Engineer: The target is UPF0434 protein Mnod_1613 from Methylobacterium nodulans: MADMPSVEPTRIDPKLLELLVCPLTKGRLEYDSARQELISRSAKLAYPIRDGIPIMLPEEARPLAD

The starting antibody Fv, numbered sequentially along VH and along VL, is: VH: EVQLVESGAEVKKPGSSVKVSCKASGYTFLLFAIHWVRQAPGQGLEWMGGIFPFNGKTYYAQKFQGRVTITADESTSTAYMELSSLRSEDTAVYYCARNGLYNIYLIKVWGQGTTVTVSS VL: QSALTQPASVSGSLGQSVTISCTGTSSDVGNLKYVSWYQQHPGKAPNLMIYETTRLSGVSNRFSGSKSGNTASLTISGLQAEDEADYYCSSPGGGYTIVFGGGTKLTVL

The predicted pose of the binder on its target:
Amino acid sequence: MADMPSVEPTRIDPKLLELLVCPLTKGRLEYDSARQELISRSAKLAYPIRDGIPIMLPEEARPLAD
Amino acid sequence: EVQLVESGAEVKKPGSSVKVSCKASGYTFLLFAIHWVRQAPGQGLEWMGGIFPFNGKTYYAQKFQGRVTITADESTSTAYMELSSLRSEDTAVYYCARNGLYNIYLIKVWGQGTTVTVSS
Amino acid sequence: QSALTQPASVSGSLGQSVTISCTGTSSDVGNLKYVSWYQQHPGKAPNLMIYETTRLSGVSNRFSGSKSGNTASLTISGLQAEDEADYYCSSPGGGYTIVFGGGTKLTVL
């Protein structure tokens, strides 16, 4: 994880990331700290994190481009 | 089985504080928000605030901002709500509740309620 | 005053249908996103019945939810005595806040 000067997006505890799964596929999620997203490669969706809260509703997710 | 068990009834004087506990079991505590909702006698439901244990973030209804403090202790799977500067109109049943899977707006599991009576 | 407006009371006879409305009255509850319906019997905690138009497991198909414009509706068909309760709608209120409607007392005649 690249360290940015003093201004960082809200970070999620890495241990919590291990417990979160995609609500559609139950697959692994990848944390994109720069975009503040939880990426489900298996569902091709990026779930937003808004104000430190994962919004893991498919209708709120950004579709991934291939 | 998912359960939320609240602490017992309280009788308080005006101007004091009350702290209600909410012990969670049957699920991974860090993954679900805990909400606090109160109901005065004969009145409707009133959302007070909530906490997201995985990052400790709290949100409060504007009406209670400055008087309510919501905390969580992961090691005991317990959430707390403290309301200060109590007034007689704070007499109510106080519920803790948990959201549904990955939907923070859906309040699916409720504690039994804690009666707080504020009287001289 | 709640930003979600419900009638204070509704009534119906056994076997009839009733509809309880929930209308958003501010921009904070604009399109009534993620509306939920709760049933509460006296002395009990609320019980989630409907999320949007989907019934929760174990909820009778006599209960249905719908939404049109800025109004969500809970319809209870084939009224039974045990349906007599208070009913609340709920919607996000901006940020991560939650708003409950003022509640509707259903009386079964």
């Amino acid at each position: 994880m690249a360290d940015m000067p003093s201004v960082e997006p809200t970070r999620i505890d890495p241990k919590l990331l291990e417990l979160l799964v995609c609500p559609l596929t139950k697959g692994r999620l990848e944390y994109d700290s720069a975009r503040q997203e939880l990426i489900s490669r298996s569902a091709k969706l990026a779930y937003p994190i808004r104000d430190g809260i994962p919004i893991m509703l498919p209708e709120e997710a950004r579709p991934l481009a291939d | 089985e998912v359960q939320l068990v609240e602490s017992g009834a309280e009788v308080k004087k005006p101007g004091s504080s009350v702290k209600v506990s909410c012990k969670a079991s049957g699920y991974t505590f860090l993954l679900f928000a805990i909400h606090w909702v109160r109901q005065a006698p004969g009145q409707g439901l009133e959302w007070m605030g909530g906490i997201f244990p995985f990052n400790g973030k709290t949100y409060y209804a504007q009406k209670f901002q400055g008087r309510v403090t919501i905390t969580a202790d992961e090691s005991t799977s317990t959430a707390y709500m403290e309301l200060s500067s109590l007034r007689s109109e704070d007499t109510a049943v106080y519920y803790c509740a948990r959201n549904g899977l990955y939907n923070i707006y859906l309040i699916k599991v409720w504690g039994q309620g804690t009666t707080v009576t504020v009287s001289s | 005053q709640s930003a979600l407006t419900q009638p204070a009371s509704v009534s119906g006879s056994l076997g009839q249908s009733v509809t309880i409305s929930c209308t958003g009255t501010s921009s904070d509850v604009g399109n009534l996103k993620y509306v939920s319906w709760y049933q509460q019997h006296p002395g009990k905690a609320p019980n989630l019945m409907i999320y949007e138009t989907t019934r929760l497991s174990g909820v009778s198909n006599r209960f249905s939810g719908s939404k049109s414009g800025n109004t969500a509706s809970l319809t209870i068909s084939g009224l039974q005595a045990e349906d007599e309760a208070d009913y609340y709608c709920s919607s996000p209120g901006g940020g991560y806040t939650i708003v409950f409607g003022g509640g509707t007392k259903l009386t079964v005649l």

Analyst: Every structure and change in binding described here is predicted, not measured.

Engineer: What does VH Leu30Phe, in CDR-H1, do?

Analyst: Predicted binding is about the same, so the starting design remains the template. The start has no reliable pose, whereas this variant places VH Phe30 against target Asp13, Lys15 and Leu16. That placement alone brings no advantage.

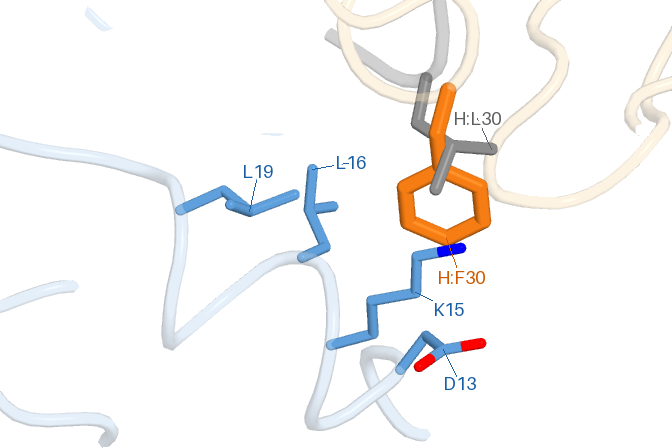
VH Leu30Phe is shown with the old side chain gray, the new one orange, and target Asp13, Lys15, Leu16 and Leu19 blue. Here and below, any dashes link polar atoms that lie close in one sampled model; the text follows the consensus of the predictions, so the two can differ.

Engineer: What about VH Phe54Leu in CDR-H2, VL Tyr34Leu in CDR-L1 and VL Tyr96Trp in CDR-L3?

Analyst: That is a poorer predicted binder. Two aromatic rings disappear and another grows, but neither design docks clearly enough to show which change matters.

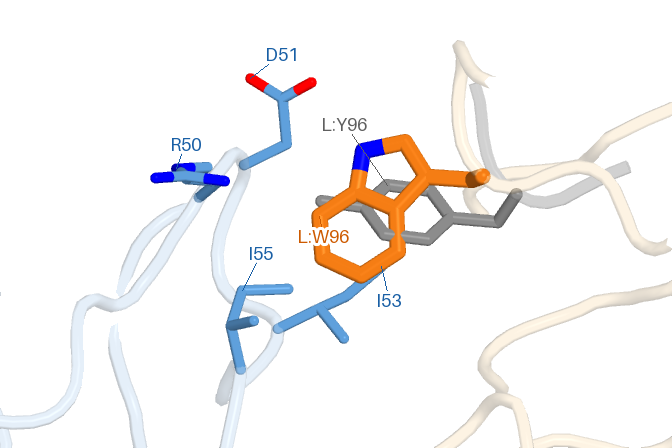
VL Tyr96Trp is shown with target Arg50, Asp51, Ile53 and Ile55.

Engineer: And VH Asn55Tyr in CDR-H2 with VH Ile104Met in CDR-H3?

Analyst: The pair makes a poorer predicted binder. A small amide becomes a bulky ring and a branched side chain becomes a flexible one. With the pose still uncertain, contacts offer no explanation.

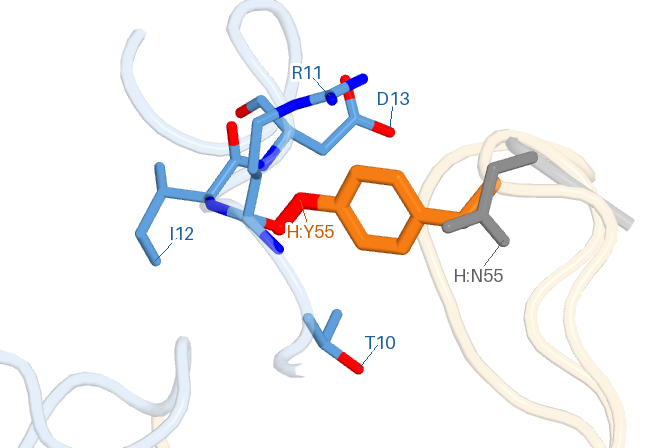
VH Asn55Tyr appears near target Thr10, Arg11, Ile12 and Asp13, with the old binder overlaid on the new pose.

Engineer: How does VH Ile104Phe fare alongside VL Tyr34Phe?

Analyst: It is a poorer predicted binder too. CDR-H3 gains a ring and CDR-L1 loses a hydroxyl, without a dependable pose emerging.

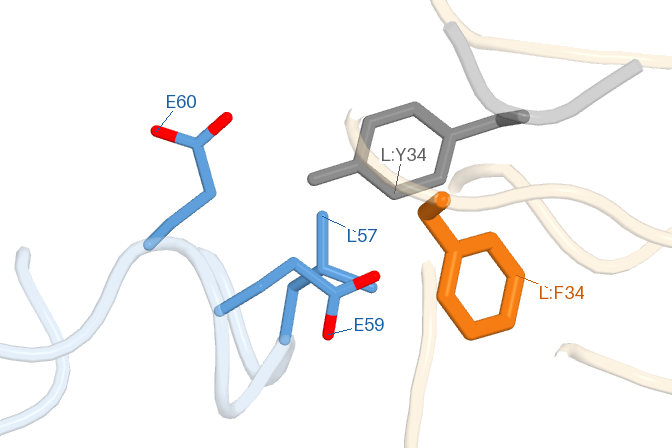
VL Tyr34Phe is shown with target Leu57, Glu59 and Glu60.

Engineer: Suppose VH takes Leu31Met in CDR-H1, plus Phe52Met and Asn55Lys in CDR-H2?

Analyst: The result is a poorer predicted binder. All three new side chains are flexible and may be costly to hold in place, though the docking is too uncertain to confirm that.

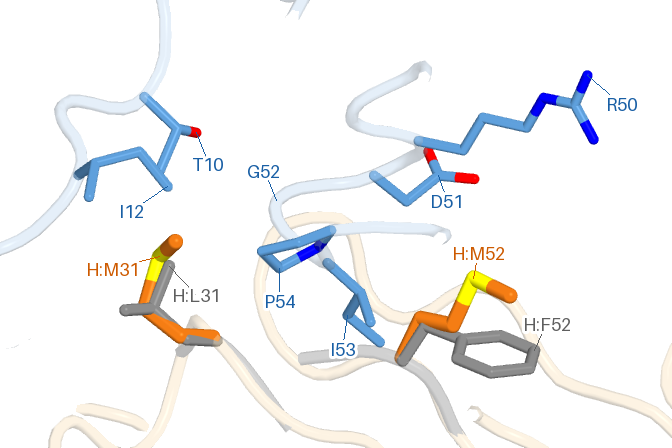
VH Leu31Met and Phe52Met appear with target Thr10, Ile12 and Arg50 through Pro54, with the old binder overlaid on the new pose.

Engineer: What about VH Tyr102Phe alone, in CDR-H3?

Analyst: It is a slightly poorer predicted binder. Only the hydroxyl is removed, so it may contribute a little, but there is no trustworthy pose to reveal a partner.

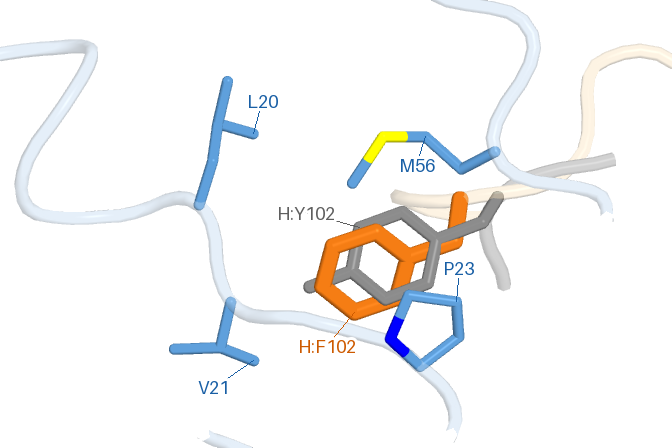
VH Tyr102Phe is shown with target Leu20, Val21, Pro23 and Met56.

Engineer: What if VH Leu30Phe comes with VL Thr54Asn, in CDR-L2, and VL Tyr96Phe?

Analyst: This is a far better predicted binder and becomes the template. The pose is now well defined: VH Phe30 rests against target Asp13, Lys15 and Leu16, and VL Phe96 against target Arg50, Ile53 and Ile55. VL Asn54 makes no lasting contact. The rings plausibly anchor two separate, largely nonpolar patches. Since VH Leu30Phe alone is neutral, one or both VL substitutions seem necessary for the gain.

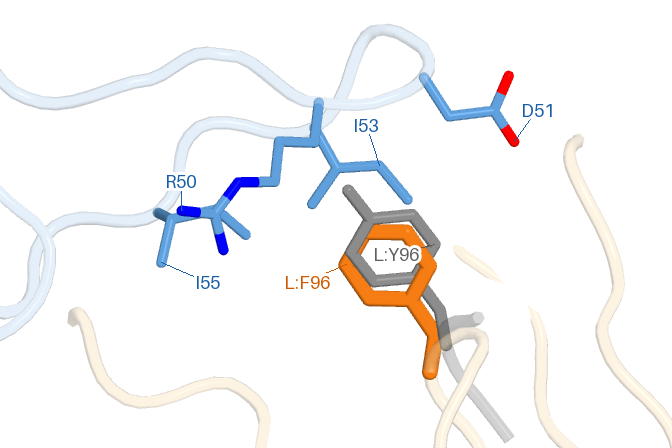
VL Tyr96Phe is shown with target Arg50, Asp51, Ile53 and Ile55.

Engineer: On that template, what do VH Ile104Pro and VL Gly95Asn, in CDR-L3, do?

Analyst: They leave predicted binding about level, and neither is kept. VH Pro104 touches target Ile53 and Ile55, where isoleucine touches only Ile53, and VL Asn95 has no steady partner. Among other shifts, VH Tyr102 gains a backbone hydrogen bond with target Met56 but loses target Val21. A compact nonpolar residue seems tolerable at VH 104.

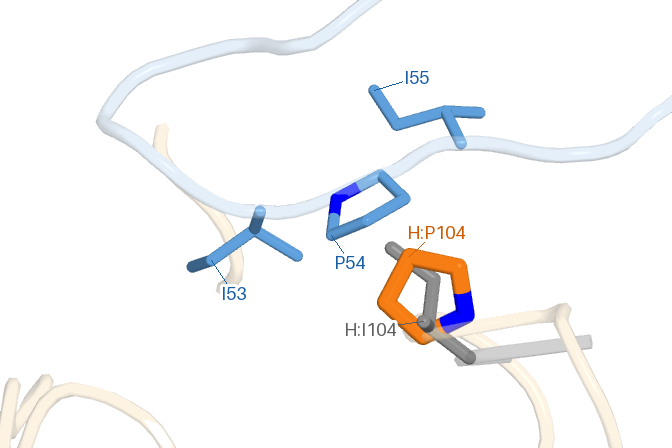
VH Ile104Pro is shown with target Ile53, Pro54 and Ile55.

Engineer: And VH Thr58Ala in CDR-H2 with VL Ile98Trp in CDR-L3?

Analyst: Together they give a better predicted binder, the new template. Neither position consistently touches the target, before or after. Elsewhere, VH Asn55 gains a hydrogen bond to the backbone of target Asp51 and VL Tyr34 reaches target Glu59, while VH Tyr102 loses target Val21. The effect may be indirect, through loop shape, and cannot be assigned to either substitution.

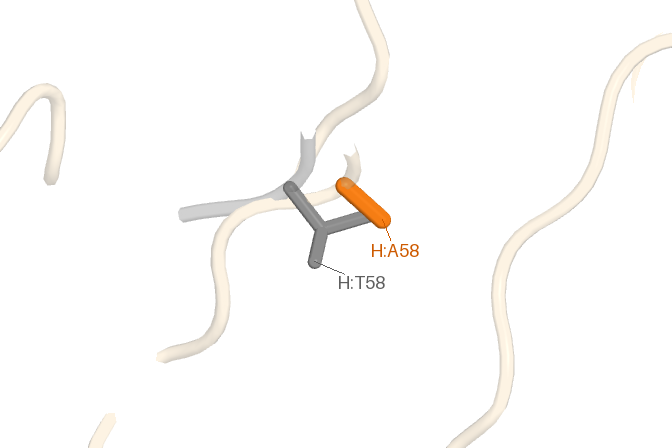
VH Thr58Ala is shown with no target residue near enough to draw.

Engineer: What happens with VH Phe54Val and, in CDR-H3, VH Tyr105Val?

Analyst: The variant is a poorer predicted binder. VH Phe54 spans target Leu16, Ile53 and Pro54, while valine reaches only Ile53. VH Val105 keeps the contact with target Leu57, but the salt bridge from VH framework Glu74 to target Lys15 disappears. The valines probably cover too little surface.

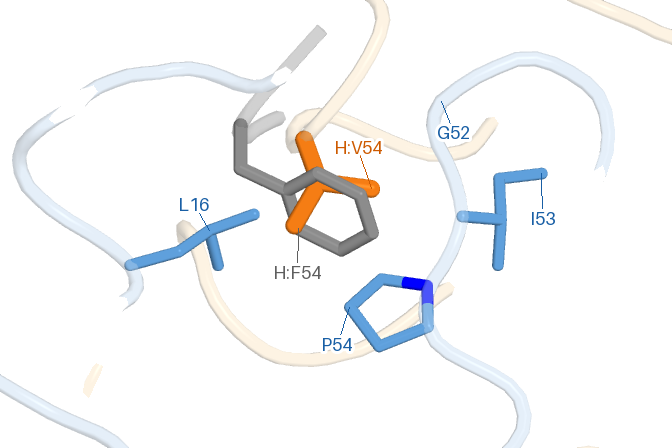
VH Phe54Val is shown with target Leu16, Gly52, Ile53 and Pro54.

Engineer: How about VH Leu31Ile, VH Ile104Met and VL Tyr34Arg together?

Analyst: They make a poorer predicted binder. VH Ile31 adds target Leu16 and Leu20 to the existing Leu19 contact, while VH Met104 keeps target Ile55 but loses Ile53. VL Arg34 trades tyrosine's packing and hydrogen bond for salt bridges with target Glu59 and Glu60. VH Tyr59 also leaves target Ile53, so thinner coverage there is one possible cause.

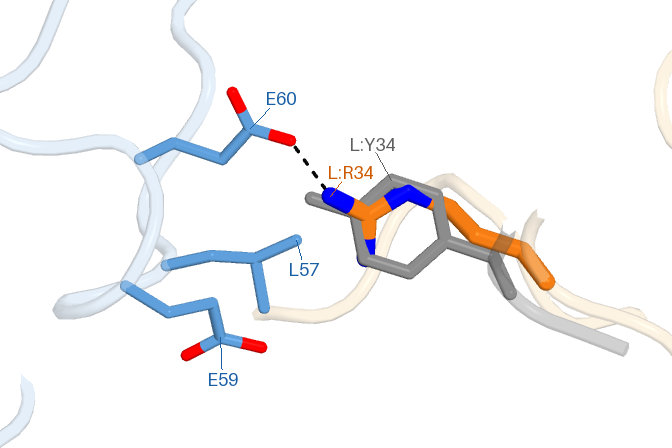
VL Tyr34Arg is shown with target Leu57, Glu59 and Glu60.

Engineer: What does the reversal VL Phe96Tyr do by itself?

Analyst: It yields a poorer predicted binder. Phenylalanine lies against target Arg50, Ile53 and Ile55, whereas tyrosine packs only against Ile53 and hydrogen bonds to the Arg50 backbone. That bond apparently fails to repay the lost packing. This isolates a benefit of VL Phe96.

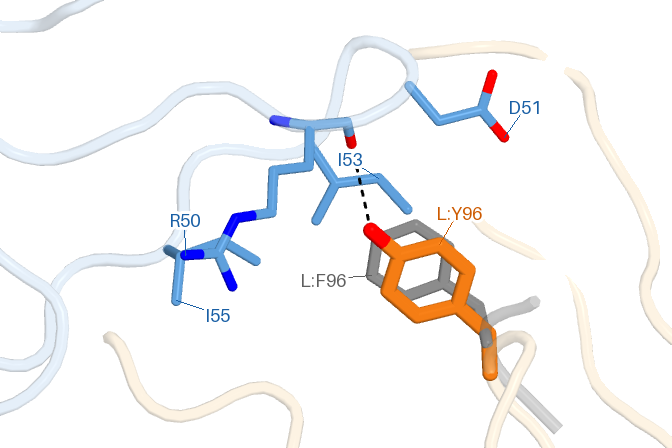
VL Phe96Tyr is shown with target Arg50, Asp51, Ile53 and Ile55.

Engineer: And VH Asn55His and Tyr59Leu, both in CDR-H2, with VH Tyr102Met?

Analyst: That is a far poorer predicted binder, and it docks differently. VH Leu59 loses tyrosine's hydrogen bond to target Asp51 and its contact with Ile53. VH residue 55 moves from target Asp51 to Leu19, and VH residue 102 from target Leu20 and Pro23 to Ile55 and Glu60. One or more of the original residues likely helps set the orientation.

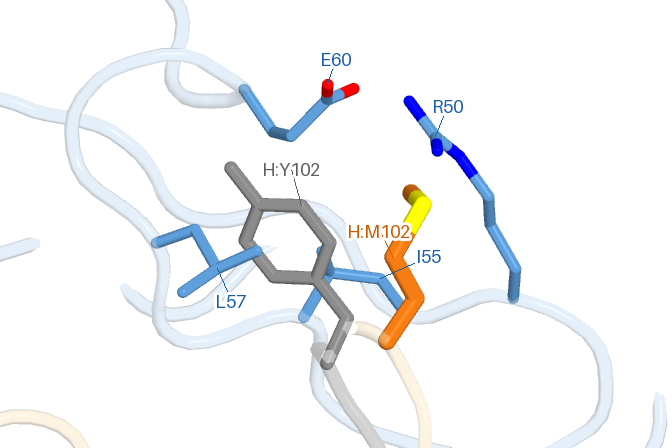
VH Tyr102Met appears near target Arg50, Ile55, Leu57 and Glu60, with the old binder overlaid on the new pose.

Engineer: What about VH Ala58Thr, with VH Leu106Glu in CDR-H3 and VL Gly94Arg in CDR-L3?

Analyst: Predicted binding is essentially unchanged, and the template stays. None of these positions steadily contacts the target in either design, which may be why new charges are tolerated. It also hints that VH Ala58 is dispensable.

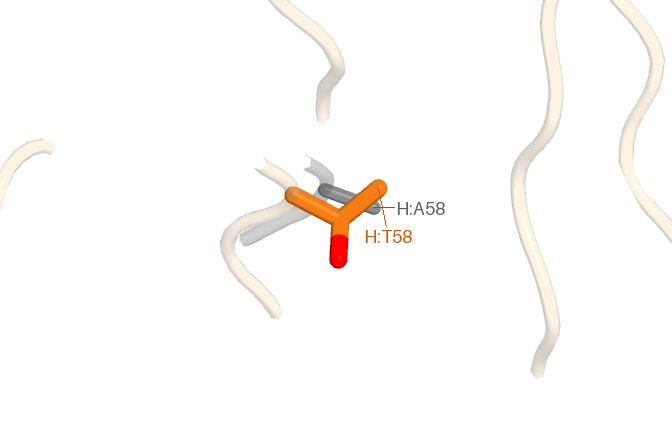
VH Ala58Thr is shown with no target residue near enough to draw.

Engineer: How does VH Asn55Tyr fare with VL Lys33Tyr, in CDR-L1?

Analyst: A far poorer predicted binder results, with no reliable pose. In the template, VH Asn55 hydrogen bonds to the backbone of target Asp51, and VL Lys33 forms a salt bridge with target Glu60. Added bulk, lost charge or both could be responsible.

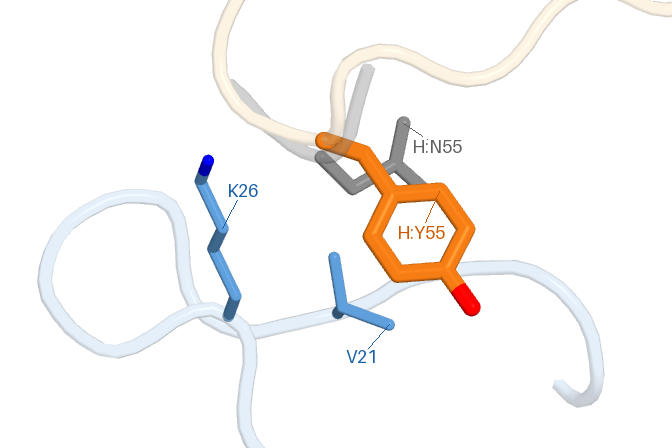
VH Asn55Tyr appears near target Val21 and Lys26, with the old binder overlaid on the new pose.

Engineer: And VH Phe30Ala alone?

Analyst: It is a far poorer predicted binder. Without the ring against target Asp13, Lys15 and Leu16, the whole pose becomes uncertain. Although neutral when added to the starting design, VH Phe30 now appears to be an anchor that a methyl group cannot replace.

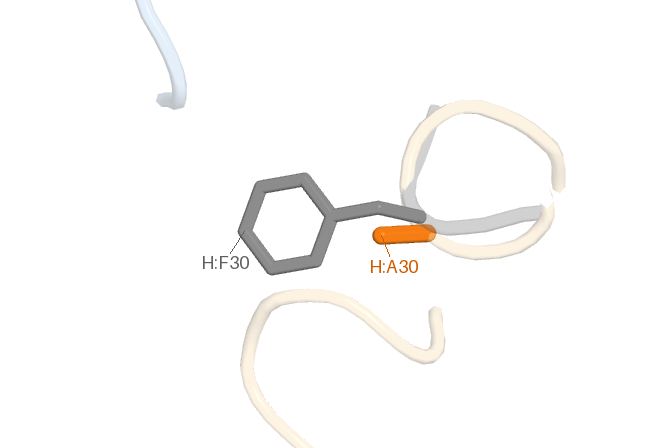
VH Phe30Ala appears with the old binder overlaid on the new pose and no target residue near enough to draw.

Engineer: What does VL Tyr34Arg do on its own?

Analyst: It gives a comparable predicted binder and is not carried forward. Tyrosine lies against target Leu57, Glu59 and Glu60 and hydrogen bonds to Glu60, while arginine forms salt bridges with both glutamates. Charge pairing seems to compensate for the lost packing at this acidic spot.

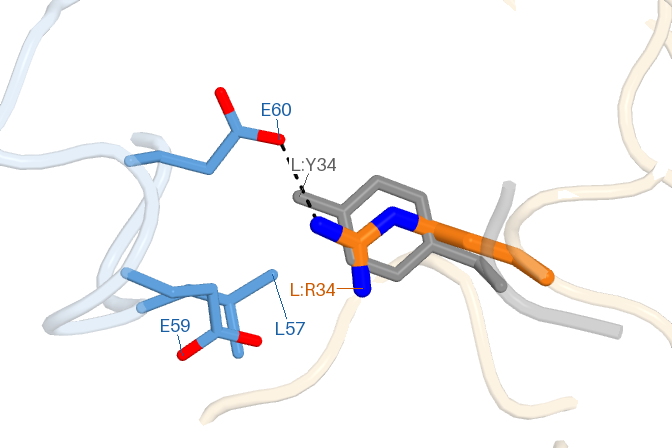
VL Tyr34Arg is shown with target Leu57, Glu59 and Glu60.

Engineer: And VH Leu31Ile on its own?

Analyst: This is a slightly better predicted binder and becomes the template. Isoleucine keeps target Leu19 and adds Leu16, so branching nearer the backbone may fit that helix better, although VH Asn55 loses its bond to target Asp51. Neither this nor VL Tyr34Arg hurts alone, which points to VH Ile104Met, or the combination, in the variant with all three.

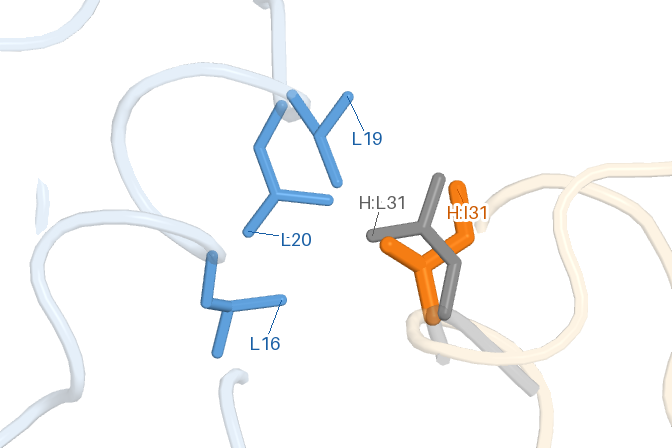
VH Leu31Ile is shown with target Leu16, Leu19 and Leu20.

Engineer: What about VH Phe30Trp with VH Tyr102Thr?

Analyst: The pair makes a far poorer predicted binder, without a settled pose. In the template, VH Phe30 meets target Asp13, Lys15 and Leu16, and VH Tyr102 covers target Val21, Pro23 and Met56. Tryptophan may be too large, threonine too small, or both.

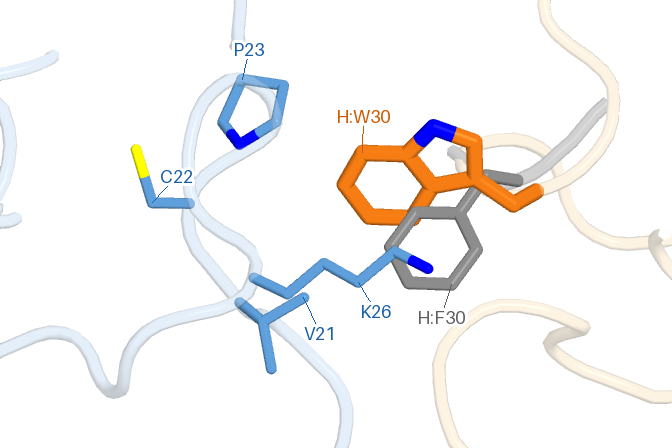
VH Phe30Trp appears near target Val21, Cys22, Pro23 and Lys26, with the old binder overlaid on the new pose.

Engineer: Which design is best overall?

Analyst: The template carrying VH Leu30Phe, Leu31Ile and Thr58Ala with VL Thr54Asn, Tyr96Phe and Ile98Trp. It is a far better predicted binder than the start, with a confidently modelled interface. Its sequence is: VH: EVQLVESGAEVKKPGSSVKVSCKASGYTFFIFAIHWVRQAPGQGLEWMGGIFPFNGKAYYAQKFQGRVTITADESTSTAYMELSSLRSEDTAVYYCARNGLYNIYLIKVWGQGTTVTVSS VL: QSALTQPASVSGSLGQSVTISCTGTSSDVGNLKYVSWYQQHPGKAPNLMIYETNRLSGVSNRFSGSKSGNTASLTISGLQAEDEADYYCSSPGGGFTWVFGGGTKLTVL

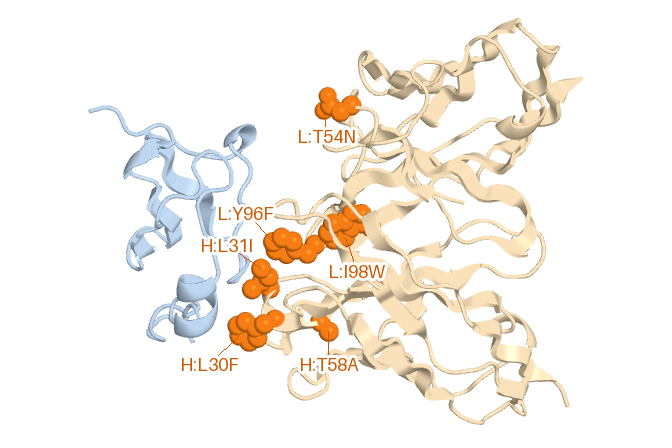
The final complex shows the target pale blue, the binder pale orange, and side chains that differ from the start as orange spheres.

Engineer: What does this target want from a binder?

Analyst: The predictions favor nonpolar coverage of two patches. On the target helix around Leu16 and Leu19, they favor phenylalanine at VH 30 and, slightly, isoleucine at VH 31. On the target loop around Ile53 and Ile55, they favor phenylalanine over tyrosine at VL 96, joined by VH Phe52 and a compact nonpolar residue at VH 104. VH Phe54 bridges the patches, and VH Tyr102 covers target Val21, Pro23 and Met56.

Around these, the modelled interface pairs charged and polar groups: VH Glu74 with target Lys15, VH Lys57 and Tyr59 with target Asp51, and VL Lys33 with target Glu60. Tyrosine or arginine serves at VL 34.

The predictions argue against removing the ring at VH 30 or adding a hydroxyl at VL 96. Less certainly, because the substitutions come in groups, they disfavor losing the rings at VH 54, 59 and 102, enlarging VH 55 or 104, and removing the charge at VL 33.